The target is a universal stress protein family protein from Caballeronia.

Target sequence: MRCIVVAYNGSECALGAALFAKHMAQQRGARLHILTVARVPAVGFDACMNEIMEQRIAHWEQALSVLKARLPDTQDTIRLSLRTGDPWREIVDYAAEHGAGEIVVGCRRYWLGRWPASHVVRRVVAHARCAVTVVPKPGRAFTATHGHAVA

Starting nanobody, numbered sequentially along the chain: QVQLVESGGGLVQAGGSLRLSCAASRRTDGVKAMAWFRQAPGKEREFVAKIRWDIDLETYGDSVKGRFTISRDKGKNTVYLQMDSLKPEDTAVYYCAAARNPQGYGRPSYYDYWGQGTQVTVSS

Predicted structure:
Amino acid sequence: MRCIVVAYNGSECALGAALFAKHMAQQRGARLHILTVARVPAVGFDACMNEIMEQRIAHWEQALSVLKARLPDTQDTIRLSLRTGDPWREIVDYAAEHGAGEIVVGCRRYWLGRWPASHVVRRVVAHARCAVTVVPKPGRAFTATHGHAVA
Amino acid sequence: QVQLVESGGGLVQAGGSLRLSCAASRRTDGVKAMAWFRQAPGKEREFVAKIRWDIDLETYGDSVKGRFTISRDKGKNTVYLQMDSLKPEDTAVYYCAAARNPQGYGRPSYYDYWGQGTQVTVSS
Repeated sequence: MRCIVVAYNGSECALGAALFAKHMAQQRGARLHILTVARVPAVGFDACMNEIMEQRIAHWEQALSVLKARLPDTQDTIRLSLRTGDPWREIVDYAAEHGAGEIVVGCRRYWLGRWPASHVVRRVVAHARCAVTVVPKPGRAFTATHGHAVA
Repeated sequence: QVQLVESGGGLVQAGGSLRLSCAASRRTDGVKAMAWFRQAPGKEREFVAKIRWDIDLETYGDSVKGRFTISRDKGKNTVYLQMDSLKPEDTAVYYCAAARNPQGYGRPSYYDYWGQGTQVTVSS
């Protein structure tokens, strides 16, 4: 069964996406890959930036440790990966390299006619070579008008 | 003390694959992460890959991501490095390392125990 890749950046939207992706993987009998990308500064990555990247990597290792504790995995079907680079590019490349059947990303809710604000989500949707599922943030915005959570 | 023994090195043509193994002489409750480093002649030791033992988190150096995979055998004190799409630039002595502090990154000083190394040679 082709694996599912979920992007995780520590936000509430990303946690919701990870939980959704875990459920999806269980239903399909697929492995789940939780991918975090430690962003490299816009001017590029070089050896002079090693200390900054070390601090970012340590931060994400801790965040992923917390996430793992919140996602019970009794059948050992979840893999965690941390990459450095440009988030949307690393997500698309990772999914292709692992033959993923689907990429799951979280996003904020948006108004009709406005696309998700996240640069990463837009680029992943545009460049992915597999299905992309966008999971909106569950939140109070849904309770203000309709009184329902929306998928 | 933990002793690390690497195996699986050898000569391979560009585009080929190798799988390295690193066996620990004994299990230690203090080891929280294991990693691979490599050193080409005349160069500094370069970080290749790390796996955190407690959460199975994999981290890779930029030069090998997408081509190399670190893994471990949960029933043994063994870590592996699957190396695919090998290039001549991957030619080096590969070292296994282990750390009691899981939160280090690619500096050799974060690692408490080291193996003797195994040679990998990739020909054109």

All structures and binding effects described here are computed predictions, and none is an experimental measurement.

## Design 1: positions 29 and 100

The binder's aspartate 29 goes to serine in CDR1, and arginine 100 to leucine in CDR3. Neither original residue keeps steady contact with the target. The variant shows essentially no change in predicted affinity. The new side chains also stay clear of the target, which probably explains the indifference. The starting design remains the incumbent, the best so far.

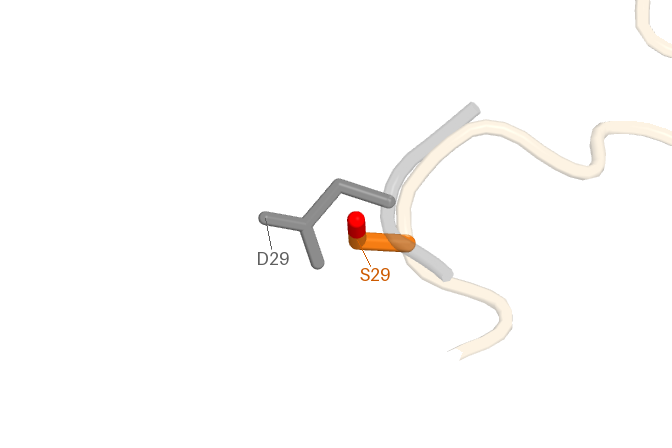
Aspartate 29 to serine, with old side chains gray, new ones orange and target residues blue in the close-ups, though none is near enough to draw here. These views use one predicted model apiece and draw its polar contacts as dashes; the text counts only contacts that most of the models share.

## Design 2: position 55

Isoleucine 55, in CDR2, goes to arginine. The isoleucine rests against the target's Ser65, Lys68 and Leu80. The mutation leaves the nanobody a far weaker predicted binder, with no reliable docking position. A long, charged side chain probably fits poorly against Leu80 and may be repelled by Lys68.

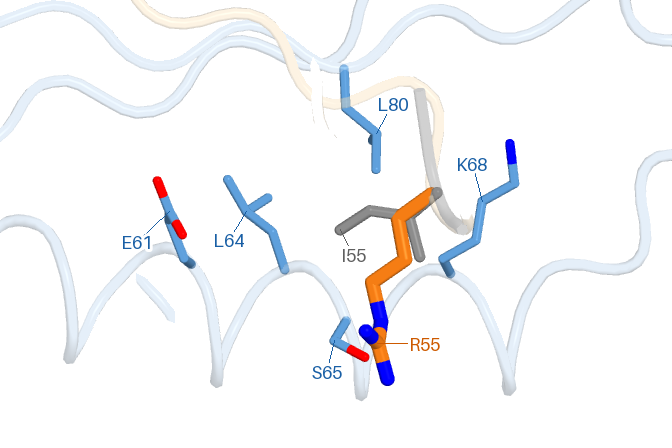
Isoleucine 55 to arginine, overlaid on the incumbent's pose beside target Glu61, Leu64, Ser65, Lys68 and Leu80.

## Design 3: position 58

Glutamate 58, in CDR2, goes to tryptophan. The glutamate lies against the target's Arg79 and forms a salt bridge with it, while its backbone hydrogen-bonds to the backbone of Leu80 and Leu82 in a target strand. Adding this mutation should make binding weaker. Tryptophan keeps the packing and the backbone bonds but cannot form the salt bridge, a likely cause of the loss. The binder's Arg52 and Ile55 also lose their packing against target Glu61 and Lys68, respectively.

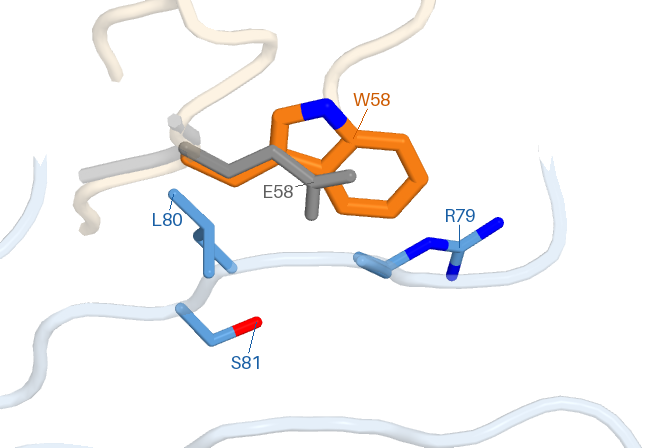
Glutamate 58 to tryptophan, with target Arg79, Leu80 and Ser81.

## Design 4: positions 55, 56 and 57

In CDR2, isoleucine 55 goes to proline, aspartate 56 to alanine and leucine 57 to phenylalanine. Ile55 touches the target's Ser65, Lys68 and Leu80, Asp56 sits near the like-charged Asp76, and Leu57 nestles against Glu61, Leu64, Leu80 and Ser81. The combination is a large predicted loss for binding, and the binder's placement becomes uncertain. Proline may distort the loop, or phenylalanine may crowd the site, but their effects cannot be separated.

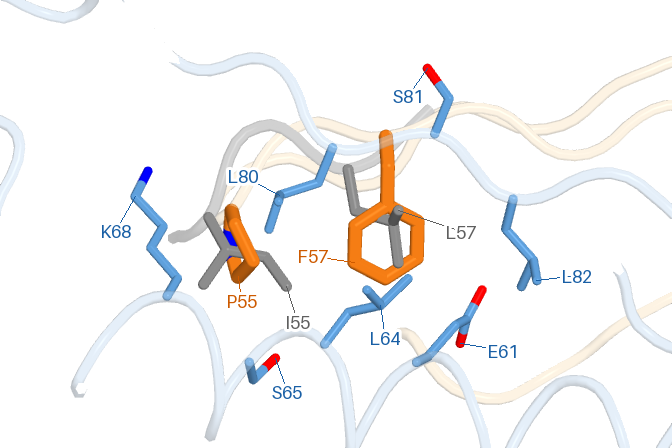
Leucine 57 to phenylalanine and isoleucine 55 to proline, with target residues including Leu64, Lys68 and Leu80.

## Design 5: positions 55, 59 and 107

Isoleucine 55 goes to arginine and threonine 59 to glycine in CDR2, and arginine 107 to isoleucine in CDR3. Ile55 has the contacts just described, Thr59 grazes the target's Glu61 and Leu82, and Arg107 lies against Glu54 in a salt bridge. This variant shows a large loss in computed affinity, with no dependable bound arrangement. Arg55 alone does as much in design 2, so we learn little about the other mutations.

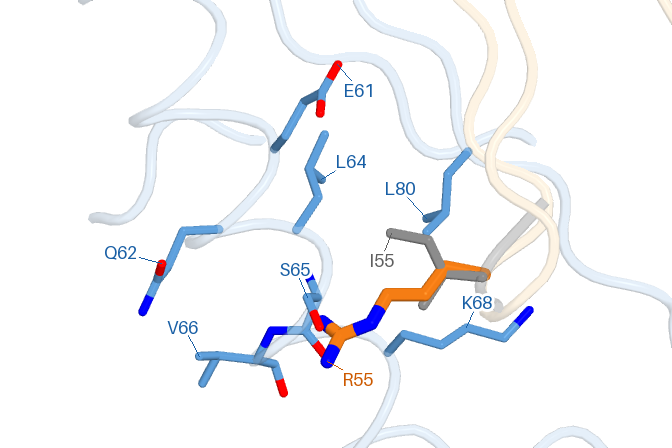
Isoleucine 55 to arginine, placed on the incumbent's pose among target residues including Ser65, Lys68 and Leu80.

## Design 6: positions 33 and 106

Alanine 33 goes to serine in CDR1, and glycine 106 to alanine in CDR3. Neither has a lasting target contact. The pair leaves the nanobody a stronger predicted binder and is carried forward in a new incumbent.

Ser33 stays off the target, but the backbone of Ala106 hydrogen-bonds to target Glu54. The binder's Leu57 now reaches Leu82, its framework Lys65 packs against Glu90, and its Arg107 forms a salt bridge with Glu51. Alanine is less flexible than glycine and may steady CDR3, although neither mutation is tested alone.

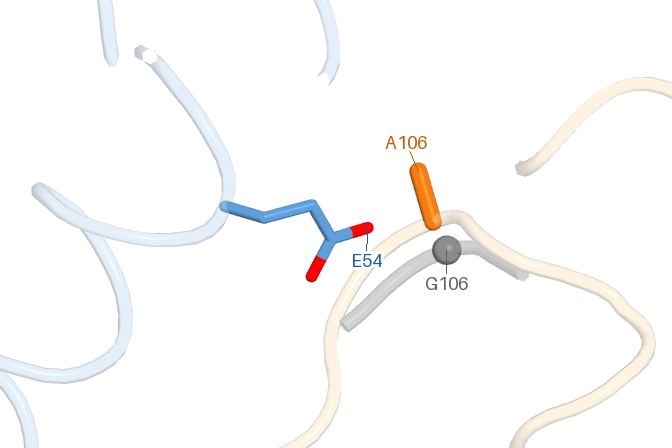
Glycine 106 to alanine, with target Glu54.

## Design 7: positions 33, 106 and 110

Serine 33 returns to alanine, while in CDR3 alanine 106 goes to serine and tyrosine 110 to asparagine. Of these, only Ala106 steadily engages the target in the incumbent, through its backbone bond to Glu54. Adding these mutations should make binding about the same. Ser106 keeps that bond and adds another to Glu54, Asn110 only brushes it, and the binder's Leu57 loses touch with target Leu82. Either small residue seems acceptable at 106. The incumbent stays.

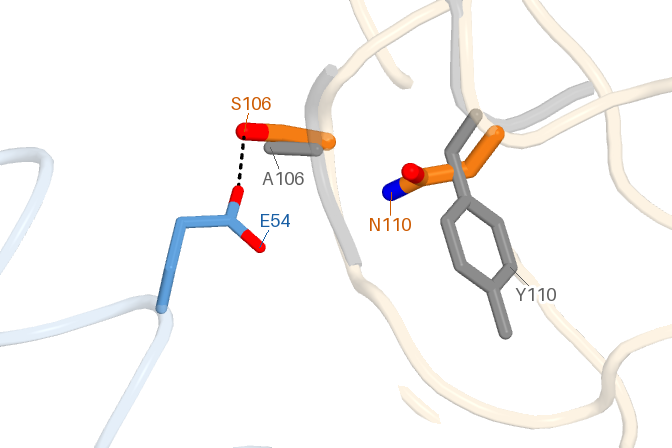
Alanine 106 to serine and tyrosine 110 to asparagine, with target Glu54.

## Design 8: position 50

Lysine 50, in CDR2, goes to phenylalanine. The lysine forms a salt bridge with Glu61 on a target helix. The mutation is a large loss for predicted binding, and no convincing complex emerges. An aromatic ring offers the carboxylate no countercharge, though its bulk could also be at fault.

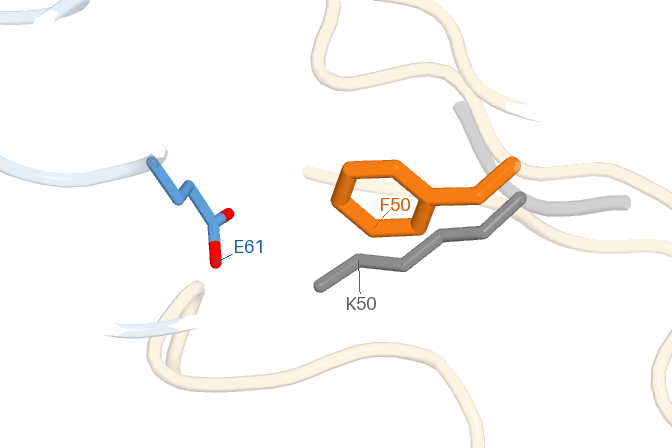
Lysine 50 to phenylalanine, with target Glu61.

## Design 9: position 50

Lysine 50 now goes to leucine, again replacing the partner of target Glu61. The variant shows a large drop in predicted affinity and likewise has no reliable placement. Since a smaller hydrophobic residue fares as poorly as the ring, the missing charge is the likelier explanation.

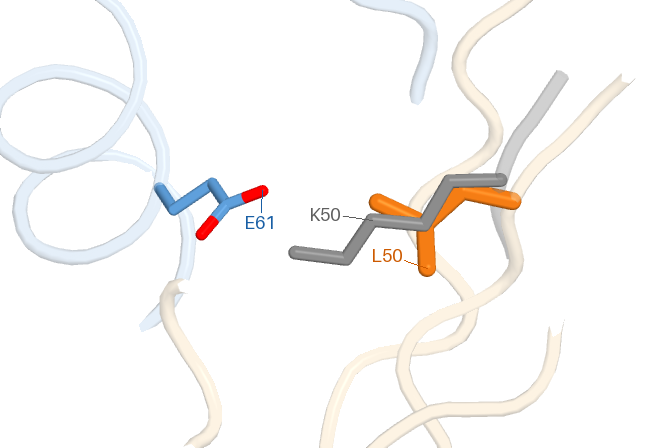
Lysine 50 to leucine, with target Glu61.

## Design 10: positions 105 and 107

In CDR3, tyrosine 105 goes to histidine and arginine 107 to glycine. Both original residues lie against target Glu54 and bond to it through their backbones. Tyr105 also touches Ile57, and Arg107 pairs with Glu51. The mutations leave the nanobody a weaker predicted binder.

His105 touches the target's Glu54 and Ala58 but no longer Ile57, and Gly107 hardly reaches Glu54. The backbone bonds from binder positions 105, 106 and 107 all disappear. The loop probably loses its fit around Glu54, through either mutation or both.

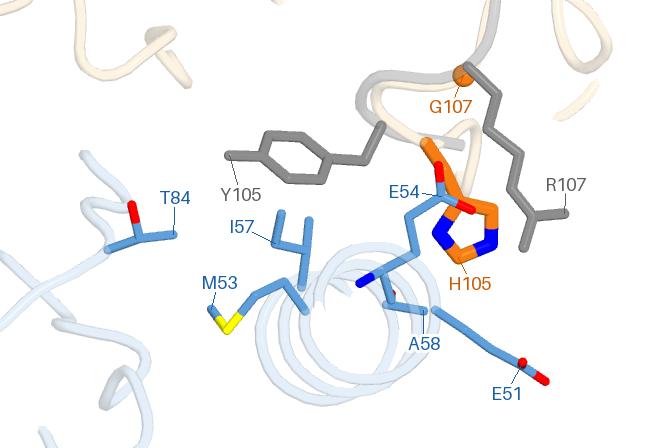
Tyrosine 105 to histidine and arginine 107 to glycine, with target residues including Glu51, Glu54, Ile57 and Ala58.

## Design 11: positions 55 and 57

Isoleucine 55 goes to glutamate and leucine 57 to methionine. Together the original CDR2 residues cover the target's Glu61, Leu64, Ser65, Lys68 and Leu80 through Leu82. Adding this pair should make binding weaker.

Glu55 hydrogen-bonds to Ser65 and, through its backbone, to Lys68, but gives up Leu80. Met57 keeps Glu61, Leu64 and Leu80 and gains Ser65, while losing Ser81 and Leu82. The new polar contacts apparently do not repay the lost packing on the strand, though neither mutation is isolated.

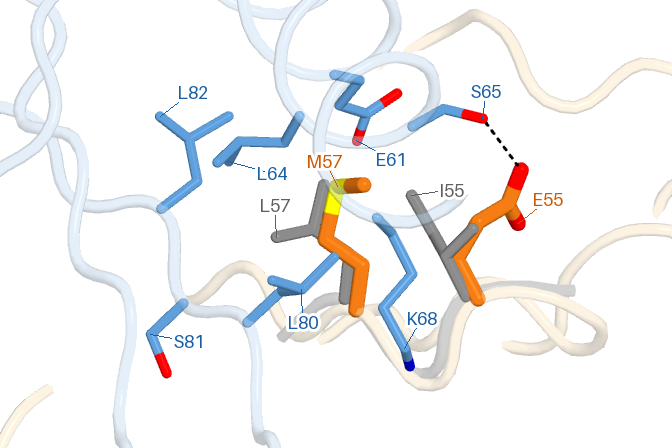
Leucine 57 to methionine and isoleucine 55 to glutamate, with target residues including Leu64, Ser65, Lys68, Leu80 and Leu82.

## Design 12: position 56

Aspartate 56, in CDR2, goes to glycine. The aspartate's charge lies close to that of the target's Asp76. The mutation is a predicted gain for binding and joins the incumbent.

Gly56 only skims target Leu80, and the binder's framework residues Asp62 and Lys65 lose their hydrogen bonds to Thr84. The benefit therefore probably comes from removing repulsion, and glycine may also ease the loop's turn. Elsewhere, the binder's Arg52 packs against Glu61 and its Arg107 forms a salt bridge with Glu54.

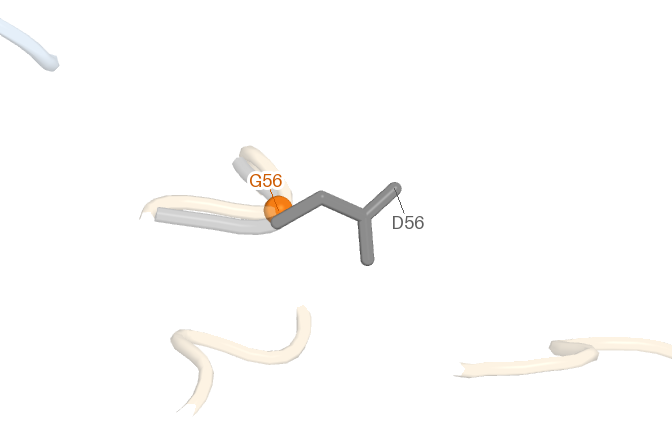
Aspartate 56 to glycine, with no target residue near enough to draw.

## Design 13: positions 30, 102 and 107

Glycine 30 goes to serine in CDR1, while proline 102 goes to leucine and arginine 107 to asparagine in CDR3. Gly30 has no steady target contact, Pro102 grazes Glu61, and Arg107 lies against Glu54 in a salt bridge. The variant shows a gain in predicted affinity and becomes the incumbent.

Ser30 and Leu102 add no direct contact. Asn107 and Tyr105 bond to target Glu54 through their backbones, and Tyr105 also packs against it. The binder's Arg52 trades its salt bridge and packing with Glu61 for a hydrogen bond to that residue's backbone. CDR3 may be better seated, but no single mutation can take the credit.

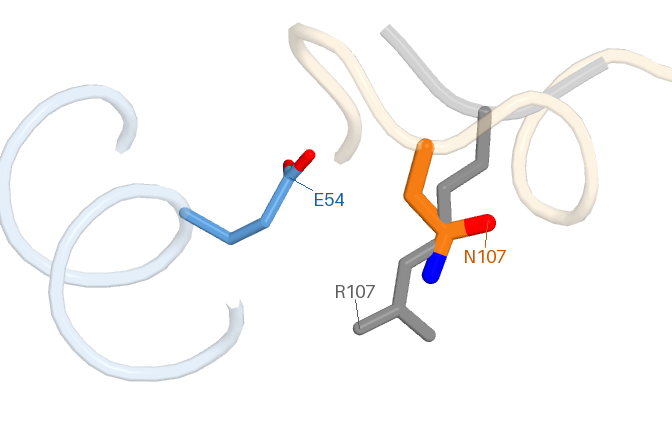
Arginine 107 to asparagine, with target Glu54.

## Design 14: positions 58, 102 and 106

Glutamate 58 goes to tyrosine, leucine 102 to methionine and alanine 106 to lysine. Glu58 pairs with target Arg79 and bonds to the strand's backbone, Leu102 brushes Glu61, and the backbone of Ala106 bonds to Glu54. These mutations leave the nanobody a far weaker predicted binder.

Tyr58 keeps its packing and backbone bonds but lacks the salt bridge, like the tryptophan before it. Met102 still only brushes Glu61, while Lys106 keeps the Glu54 bond and adds one to target Asn50. The lost charge pair probably contributes, but the contacts do not explain so large a drop.

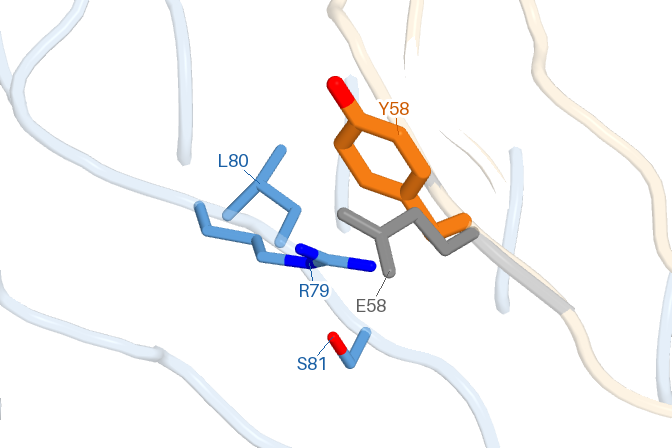
Glutamate 58 to tyrosine, with target Arg79, Leu80 and Ser81.

## Design 15: positions 50 and 57

Lysine 50 goes to glutamine and leucine 57 to tyrosine. Lys50 pairs with target Glu61, and Leu57 sits among Glu61, Leu64, Leu80, Ser81 and Leu82. Adding these mutations should make binding much weaker, and the binder finds no trustworthy placement. Glutamine is polar but uncharged, and tyrosine may be too large for the leucine's site. Either could be responsible.

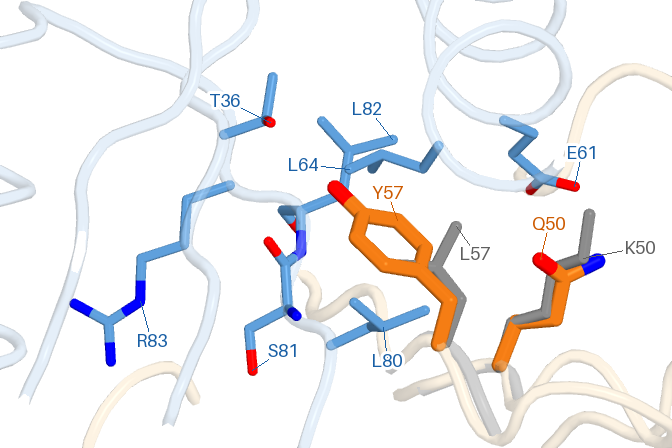
Leucine 57 to tyrosine and lysine 50 to glutamine, overlaid on the incumbent's pose with target residues including Glu61, Leu64, Leu80 and Leu82.

## What the target asks of a binder

Design 13 is the best overall, with a confidently modelled interface and far better predicted binding than the start. It carries Ser30, Ser33, Gly56, Leu102, Ala106 and Asn107.

Final sequence: QVQLVESGGGLVQAGGSLRLSCAASRRTDSVKSMAWFRQAPGKEREFVAKIRWDIGLETYGDSVKGRFTISRDKGKNTVYLQMDSLKPEDTAVYYCAAARNLQGYANPSYYDYWGQGTQVTVSS

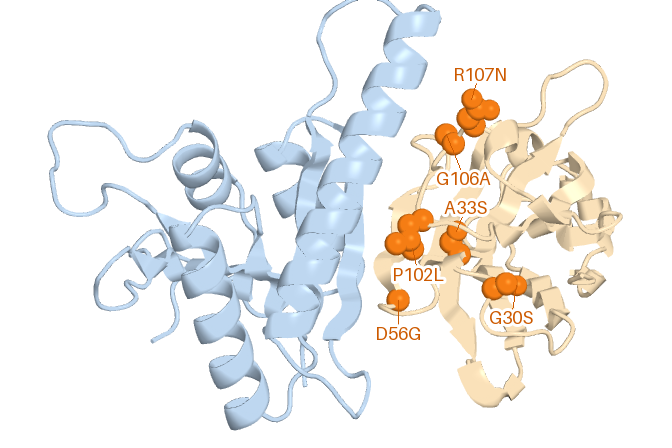
The final complex, with the target pale blue, the binder pale orange and the side chains that differ from the start as orange spheres.

In CDR2, the predictions favor lysine at 50 facing target Glu61 and glutamate at 58 facing Arg79, with the backbone of 58 paired to the target strand. They favor the aliphatic Ile55 and Leu57 against the surface around Leu64 and Leu80, and glycine over aspartate at 56. Arg52 hydrogen-bonds to the target helix, and framework Asp62 and Lys65 reach Thr84 and Glu90 in the final model, but these positions are untested.

In CDR3, the favored arrangement surrounds target Glu54 with backbone hydrogen bonds from Tyr105, a small residue at 106 and Asn107, with Tyr105 also resting on Ile57. A positive charge at 107 appears dispensable.

The predictions argue against uncharged residues at 50, aromatics at 58 and charged residues at 55. Rings at 57, proline at 55 and histidine at 105 with glycine at 107 also call for caution, although each appears only in combination.